# Nanobody swaps against a Haematobacter response regulator

Target, a Haematobacter response regulator (possibly one domain of it): MSSAISGKMLSGKNILIVEDEAILALDLTFAMEDMGASVIGPCHRLRRALEMLGKGQIDGAILDVDLAGEAVFPLADDLVLRHIPIVFHTGRHNSGELTRRYKGSAVCAKPTQPESVALTLAALIDNEVEIPPGFSGH

Starting nanobody, numbered sequentially along the chain: QVQLVESGGGLVQPGRSLRLSCAASGYDSRILFFAWYRQAPGKQRELVASIFRSGRTNYADSVKGRFTISRDNGKNTVYLQMNSLKPEDTAVYYCNVPNPDYWGQGTQVTVSS

A model of the two together, with the target as the first chain:
């Protein structure tokens, strides 16, 4: 049973999910939808995610740092240029590096409950006013 | 080193008020989201109220209109003002900051005549 609180936090938001593990991608999708979001993807490969950037409004993104052996940074760079908040979902101990490179992003270490990942992204989206437009965290 | 410390719980009669506080320490960055949860004996822990750094709030239907969450960003402290308390509000109340997922020790609120 989802609470009335969880159903409001991402209402009307479009969330890009980039994750190569199908079950985890599905769990993240369900968590986002439970909070009222529409999910773009999930995308299992970098090229498909890049294609999705041109197809509609994206309000936030969850990026698997180790996407099927592909570096996620070209996608992350593009999302920052578009002023789209990012939660990095990583099995590596690189959270300090990611947040220094991508100021205003958050890192969720694997394993993190899908609901906690969703909540983290909701908090970033809500706090967007404190992230300057046009931020380039290269 | 990150700690969340709740205070303000106690035993009160129905209809009275309590104010809970939760102070966060050991953080070196902005806390974007605070939540209050509660857990009554034999029940699942449930979300009561939450607040974003912007001040935007969310409430469970069972407490809407009676409870008010607020925060002091300069002190990394979140508050829960609980008015018109009912026996069904009896629970241990927990402060939470997600990701990384930190919980306070809990503070007991007991509402009984």
């Amino acid at each position: 049973m989802s609470s009335a609180i969880s159903g409001k936090m991402l209402s009307g938001k479009n969330i890009l999910i980039v994750e190569d593990e199908a079950i985890l991608a599905l769990d993240l999708t369900f968590a986002m939808e439970d909070m009222g979001a529409s999910v773009i993807g999930p995308c299992h490969r970098l090229r498909r995610a890049l294609e999705m950037l041109g197809k509609g409004q994206i309000d936030g993104a969850i990026l698997d740092v180790d996407l099927a052996g592909e570096a996620v940074f070209p996608l992350a760079d593009d999302l920052v240029l578009r002023h789209i908040p990012i939660v990095f979902h990583t099995g590596r101990h690189n959270s300090g590096e990611l947040t220094r490179r991508y100021k205003g992003s958050a890192v969720c270490a694997k394993p993190t409950q899908p609901e906690s990942v969703a909540l983290t992204l909701a908090a970033l989206i809500d706090n967007e006013v404190e992230i300057p437009p046009g931020f380039s965290g290269h | 080193q990150v700690q969340l410390v709740e205070s303000g719980g106690g035993l009160v009669q129905p209809g009275r008020s309590l104010r809970l506080s939760c102070a966060a320490s050991g953080y070196d960055s902005r806390i974007l989201f605070f939540a209050w949860y509660r857990q009554a004996p034999g029940k699942q822990r449930e979300l009561v109220a939450s607040i974003f750094r912007s001040g935007r709030t969310n409430y469970a239907d069972s407490v809407k209109g009676r409870f008010t969450i607020s925060r002091d960003n300069g002190k990394n402290t979140v508050y829960l003002q609980m008015n018109s308390l009912k026996p069904e509000d009896t629970a241990v109340y927990y402060c939470n900051v997600p990701n990384p997922d930190y919980w306070g020790q809990g503070t007991q609120v007991t509402v009984s005549s």

Every structure here, and every gain, loss or tie in binding, was computed rather than measured.

## Candidate 1: F33H

The binder's Phe33, in CDR1, had no assignable contacts, since the starting design lacked a reliable pose. F33H left predicted affinity about as it was. The histidine variant could not be placed either, and the starting design stayed.

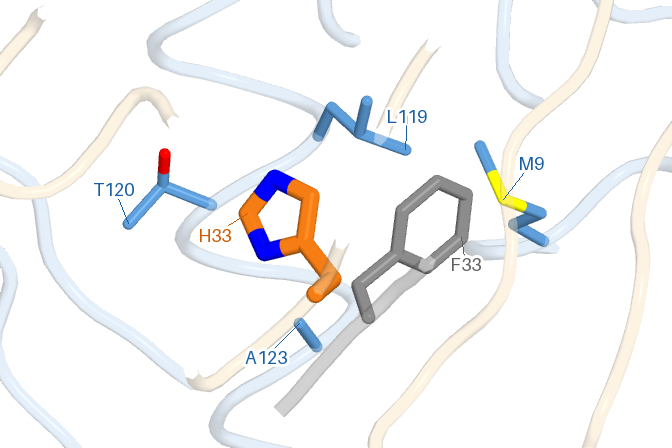
F33H near target Met9, Leu119, Thr120 and Ala123, with the old side chain gray, the new one orange and target residues blue. Only one of the repeated predictions is pictured each time, with dashes for its possible hydrogen bonds; the text goes by what most predictions agree on, which may be fewer bonds.

## Candidate 2: R30A and F52T

These swaps shortened Arg30 in CDR1 and Phe52 in CDR2, neither with known partners. Together they made the binder less potent in the prediction. There was still no dependable pose to explain why, and both were dropped.

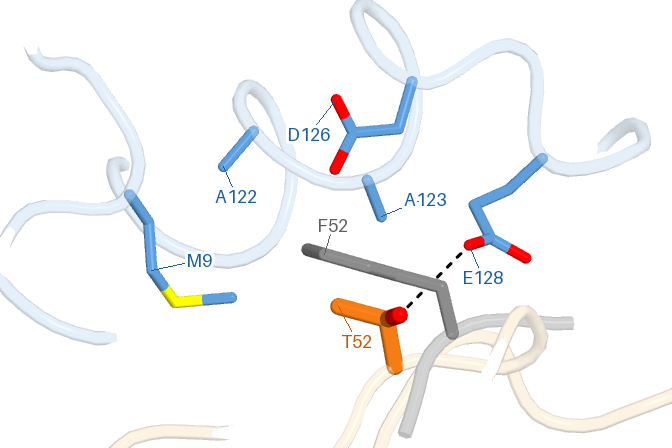
F52T near target Met9, Ala122, Ala123 and Asp126.

## Candidate 3: F33L and S54R

Again from the unplaced starting design, Phe33 became leucine and CDR2's Ser54 became arginine. The predicted effect was a large improvement, making this the best design so far.

A defined pose emerged, with Leu33 against the target's Met9 and Leu119, and Arg54 against its Asn127. Leucine plausibly suited that greasy patch while arginine reached a polar helix end, but the credit could not be divided.

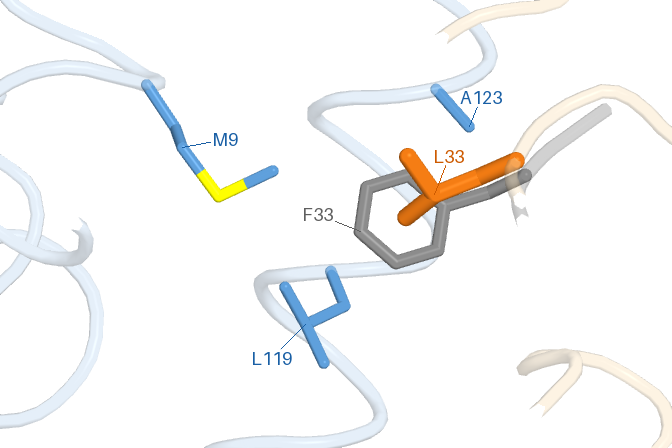
F33L with target Met9, Leu119 and Ala123.

## Candidate 4: F52H

Phe52 now lay between the target's loop residue Met9 and helical Ala122, Ala123 and Asp126. F52H sharply weakened predicted affinity, and the pose became uncertain. A smaller, polar ring was probably a poor match for this mostly nonpolar surface.

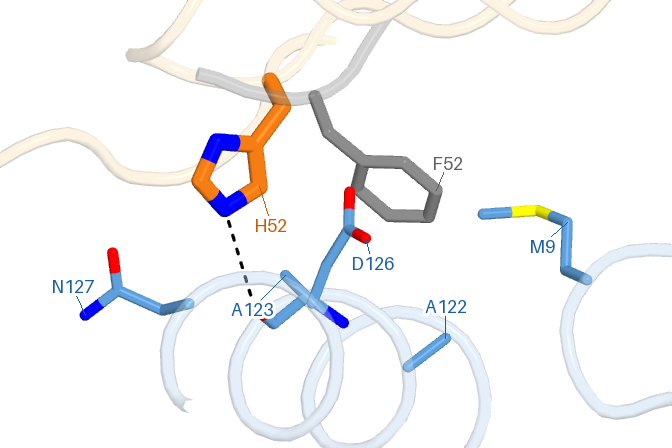
F52H with target Met9, Ala122, Ala123 and Asp126.

## Candidate 5: R56Y

Arg56, in CDR2, only grazed the target's Lys8 and Asp126. Tyrosine here made the binder much less potent in the model, with no trustworthy pose. Such light contact hardly explained the drop, though positive charge near Asp126 may have mattered.

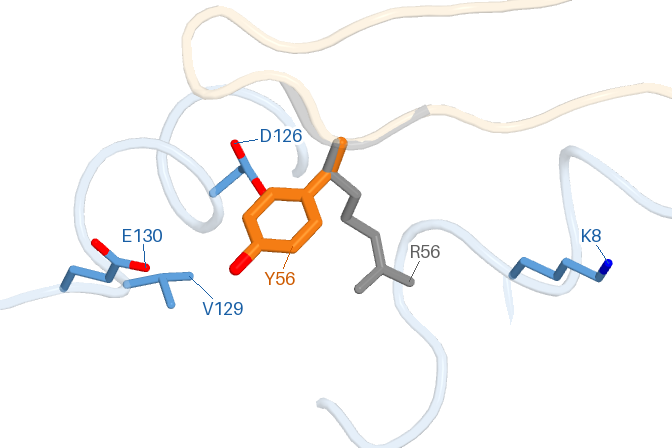
R56Y laid onto the earlier design's pose, with target Lys8 and Asp126.

## Candidate 6: L33V and S50R

Leu33 rested on the target's Met9 and Leu119, while CDR2's Ser50 brushed Ile5 and Met9. The pair's effect on predicted binding was roughly neutral, and neither swap was kept.

The pose shifted, leaving Val33 just touching Ala123 and Arg50 leaning on Leu119. The binder's Phe52 traded Ala122 for Leu119, and its Asn99 gained a hydrogen bond to Thr120. The new contacts may have offset what the shorter valine gave up.

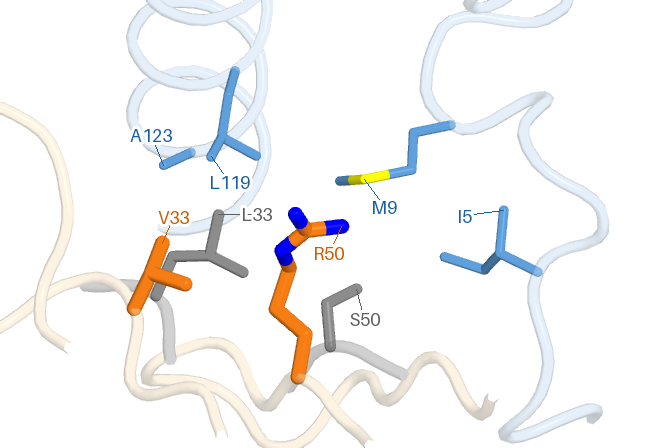
L33V and S50R with target Ile5, Met9, Leu119 and Ala123.

## Candidate 7: F52T and R54S

Phe52 covered the target's patch around Met9 and Ala123, and Arg54 met Asn127. Shortening both greatly weakened predicted affinity and left no credible pose. Removing two neighboring supports probably undermined CDR2's grip, although this candidate alone could not apportion the loss.

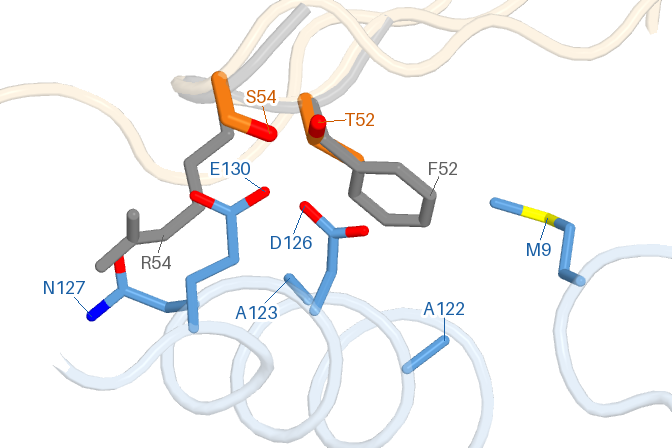
F52T and R54S laid onto the earlier design's pose, with target Met9, Ala123, Asp126 and Asn127.

## Candidate 8: L32D

CDR1's Leu32 sat against the target's Ala123. Aspartate made the binder far less potent by prediction, and it could no longer be placed with confidence. Pressing a carboxylate against a methyl group would likely cost hydration and return little.

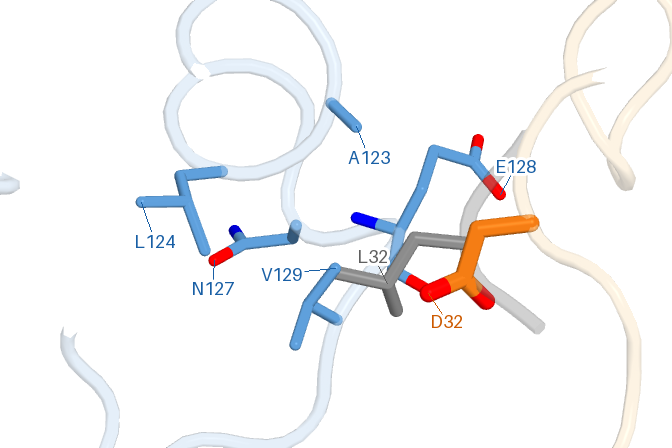
L32D with target Ala123, Leu124 and Asn127.

## Candidate 9: S50D

Ser50 made only glancing contact with the target's Ile5 and Met9. The computed effect of S50D was a large reduction in binding, with no settled pose. Arginine had been tolerated here alongside L33V, so the likely trouble was a short, charged side chain unable to escape nonpolar surroundings.

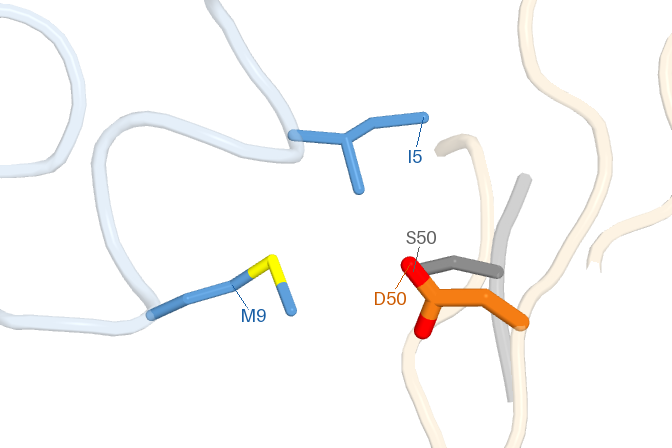
S50D with target Ile5 and Met9.

## Candidate 10: R54H and Y59M

Arg54 lay against the target's Asn127, and Tyr59, also in CDR2, skimmed Ile5. The two swaps weakened predicted affinity and were set aside.

His54 hydrogen-bonded to Asn127 and touched Glu130, while Met59 still skimmed Ile5, so the contacts did not explain the decline. Losing positive charge beside acidic residues was one possibility, but Y59M could equally have been responsible.

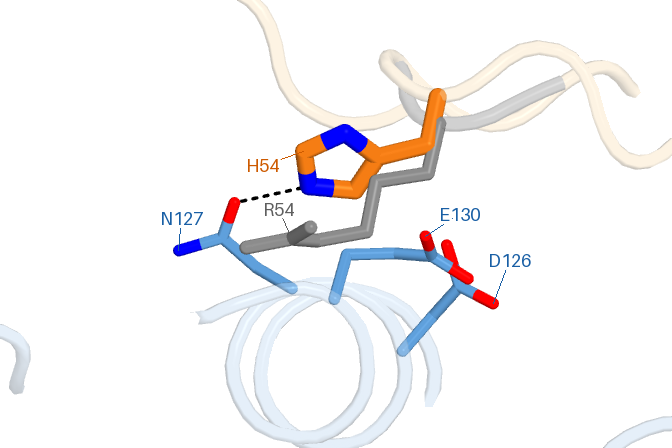
R54H with target Asp126, Asn127 and Glu130.

## Candidate 11: N58L

Asn58, in CDR2, rested against the target's Ile5. Leucine left the binder much less potent in the calculation, without a reliable pose. A greasier side chain might have seemed apt beside isoleucine, but the amide's polarity or shape evidently offered something the contact did not reveal.

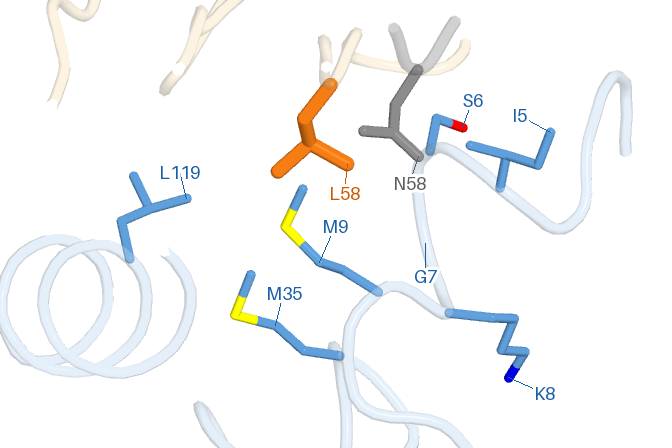
N58L with target Ile5, Gly7, Lys8 and Met9.

## Candidate 12: F52T

This time Phe52, spanning the target's Met9, Ala122, Ala123 and Asp126, was swapped alone. The effect was a reduction in predicted binding.

In a shifted pose, Thr52 kept Ala123 and Asp126, hydrogen-bonding to the latter, but lost Met9 and Ala122. New packing by the binder's Leu32, Leu33 and Leu47 apparently could not replace the ring. The drop was milder than in candidate 7, suggesting that Arg54 contributed to binding.

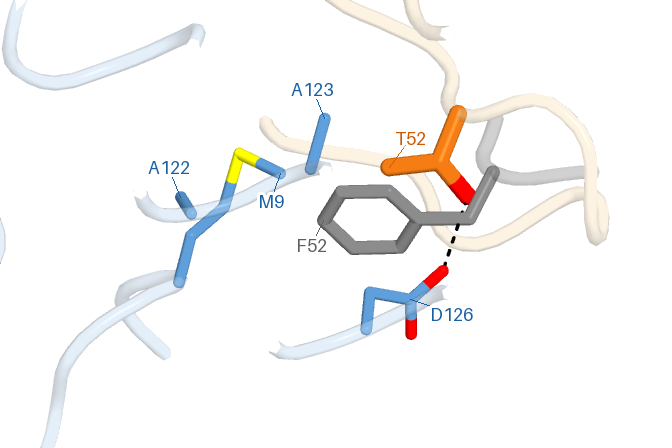
F52T with target Met9, Ala122, Ala123 and Asp126.

## Candidate 13: N58A

Asn58, still beside the target's Ile5, was trimmed to alanine. This steeply lowered predicted affinity, and the pose was again uncertain. With both leucine and alanine faring badly, the amide itself seemed important, perhaps in organizing CDR2 or meeting nearby target backbone.

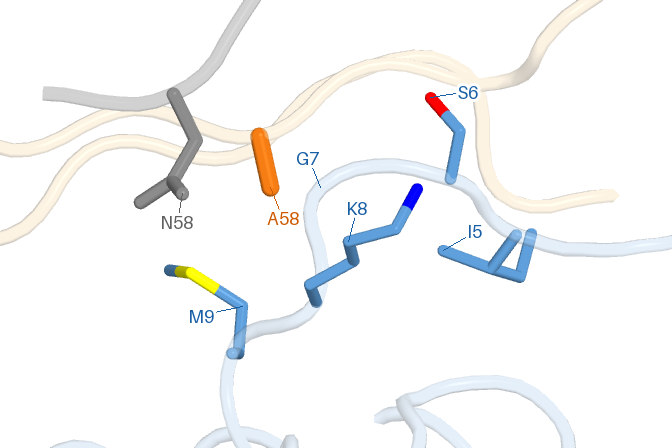
N58A with target Ile5, Gly7, Lys8 and Met9.

## Candidate 14: N99D

Asn99, in CDR3, lay against Thr120 on the target helix. N99D made the binder more potent in the prediction, giving a new best design so far.

The pose shifted, and Asp99 touched Ala106 and hydrogen-bonded to the backbone of Val107, a strand residue. The binder's Leu32 gained Leu124 and its Leu33 gained Thr120 and Ala123, although Pro98 left Leu119. Its Lys64 also moved away from the target's like-charged Lys8. The benefit probably reflected this whole reseating as well as the new bond.

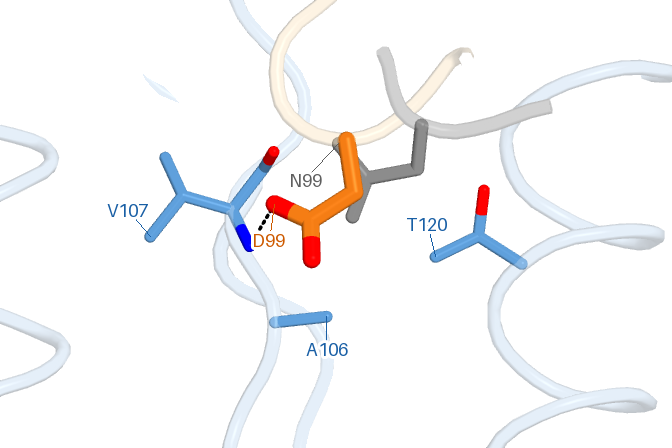
N99D with target Ala106, Val107 and Thr120.

## Candidate 15: P100L

CDR3's Pro100 shared a backbone-to-backbone hydrogen bond with the target's Ala109. The predicted effect of P100L was an improvement, and it joined the best design so far.

Leu100 itself made no lasting target contact. The binder's Asp99 left Ala106 and Val107 to bond with Thr120 through backbone, Pro98 gained Ser116, and framework Tyr37 switched its hydrogen bond from Ser116 to Glu115. Removing proline's constraint may have let CDR3 settle along the helix.

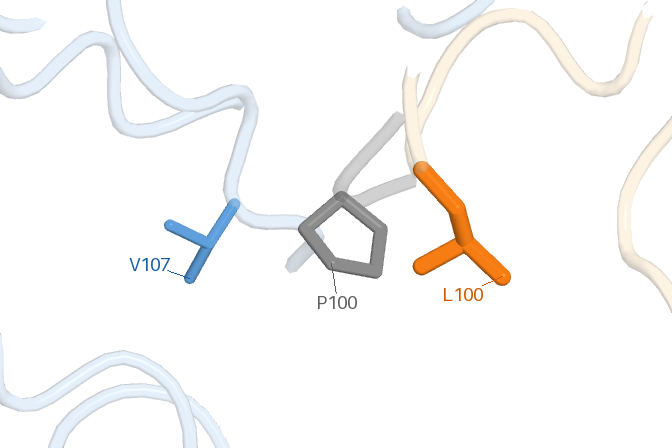
P100L with target Val107.

## Candidate 16: R54K

Arg54 still met the target's Asn127. Lysine left predicted affinity essentially unchanged, so arginine stayed. Lys54 kept that contact and added a hydrogen bond to Asn127's backbone, suggesting that either long, positive side chain could serve here.

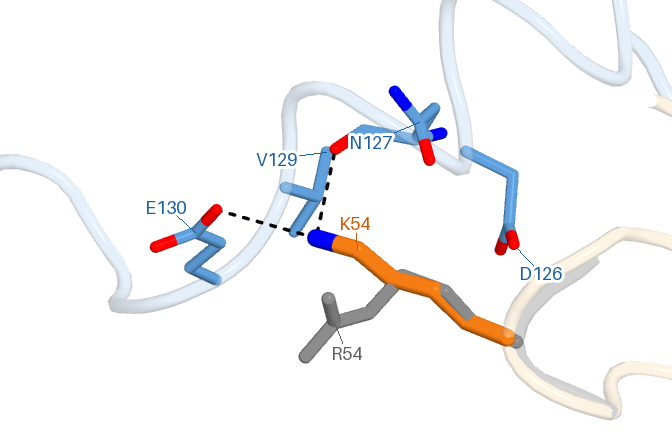
R54K with target Asp126, Asn127 and Glu130.

## Candidate 17: L32G and P98L

Leu32 covered the target's Ala123 and Leu124, while CDR3's Pro98 sat on Ser116 and Leu119. The pair made the binder far less potent in the model, and no convincing pose remained. Glycine removed a nonpolar contact and leucine may have reshaped CDR3, so either could have done the damage.

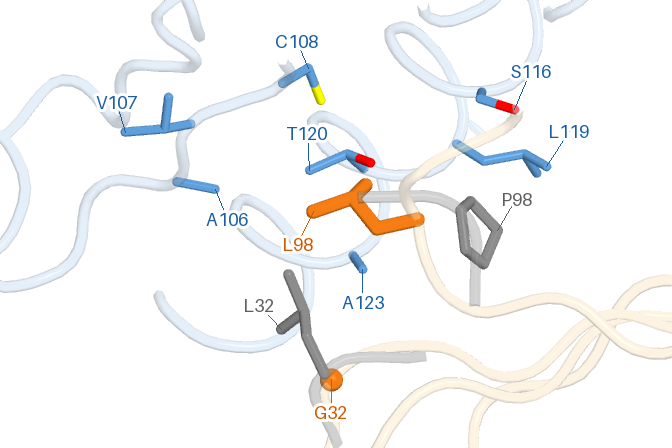
L32G and P98L laid onto the earlier design's pose, with target Ser116, Leu119 and Ala123.

## Candidate 18: F52Y

Phe52 still bridged the target's Met9, Ala122, Ala123 and Asp126. The effect of adding a hydroxyl was a large reduction in predicted binding.

Tyr52 retained only Ala123 and Asp126. The binder's Leu33 also lost Thr120 and Ala123, and Asp99 lost its bond to Thr120. Like histidine and threonine, tyrosine brought polarity to a site that seemed to prefer a plain hydrocarbon ring.

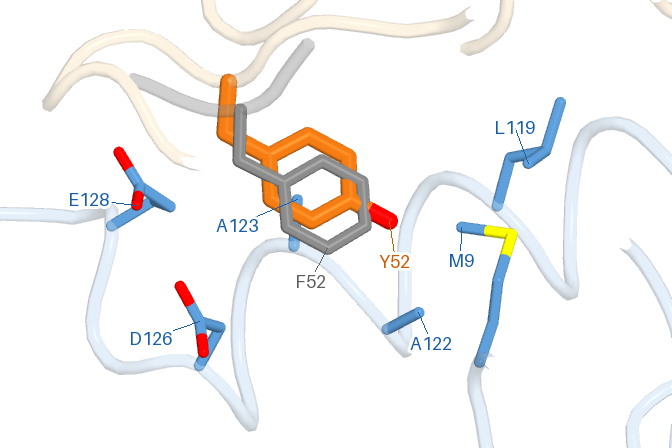
F52Y with target Met9, Ala122, Ala123 and Asp126.

## The final design

Candidate 15 was the best overall, carrying F33L, S54R, N99D and P100L. It had a confidently modelled interface and far better predicted binding than the start.

Final sequence: QVQLVESGGGLVQPGRSLRLSCAASGYDSRILLFAWYRQAPGKQRELVASIFRRGRTNYADSVKGRFTISRDNGKNTVYLQMNSLKPEDTAVYYCNVPDLDYWGQGTQVTVSS

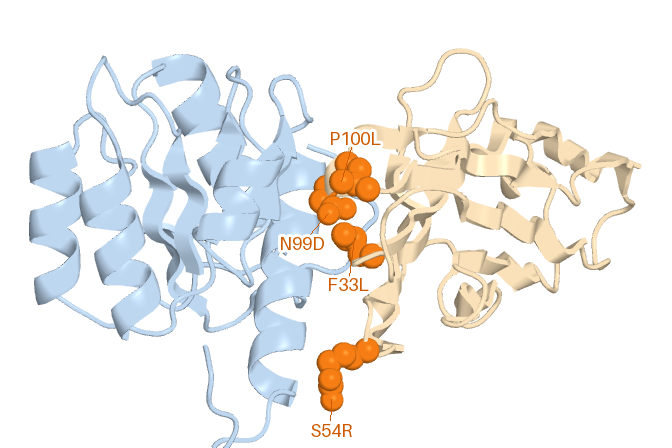
The final complex, with the target pale blue, the binder pale orange and side chains differing from the start as orange spheres.

## What this target wants

The predictions favored nonpolar cover for the target helix running from Glu115 to Asn127, together with nearby Met9. The binder supplied it with Leu32 on Ala123 and Leu124, Leu33 on Leu119, Thr120 and Ala123, and above all Phe52 between Met9 and the helix. Pro98 and framework Leu47 also covered Leu119.

Around that core, the favored binder residues were polar: Tyr37 bonded to Glu115, Asp99 at Thr120, Asn58 beside Met9, Arg56 at Asp126, and arginine or lysine at 54 against Asn127. Leucine beat proline at 100, apparently by freeing the loop.

The predictions argued against aspartate at binder positions 32 and 50, polar substitutes for Phe52, tyrosine at 56, and nonpolar replacements for Asn58. A new hydrogen bond did not make up for lost packing at position 52, so preserving the nonpolar core appeared to come first.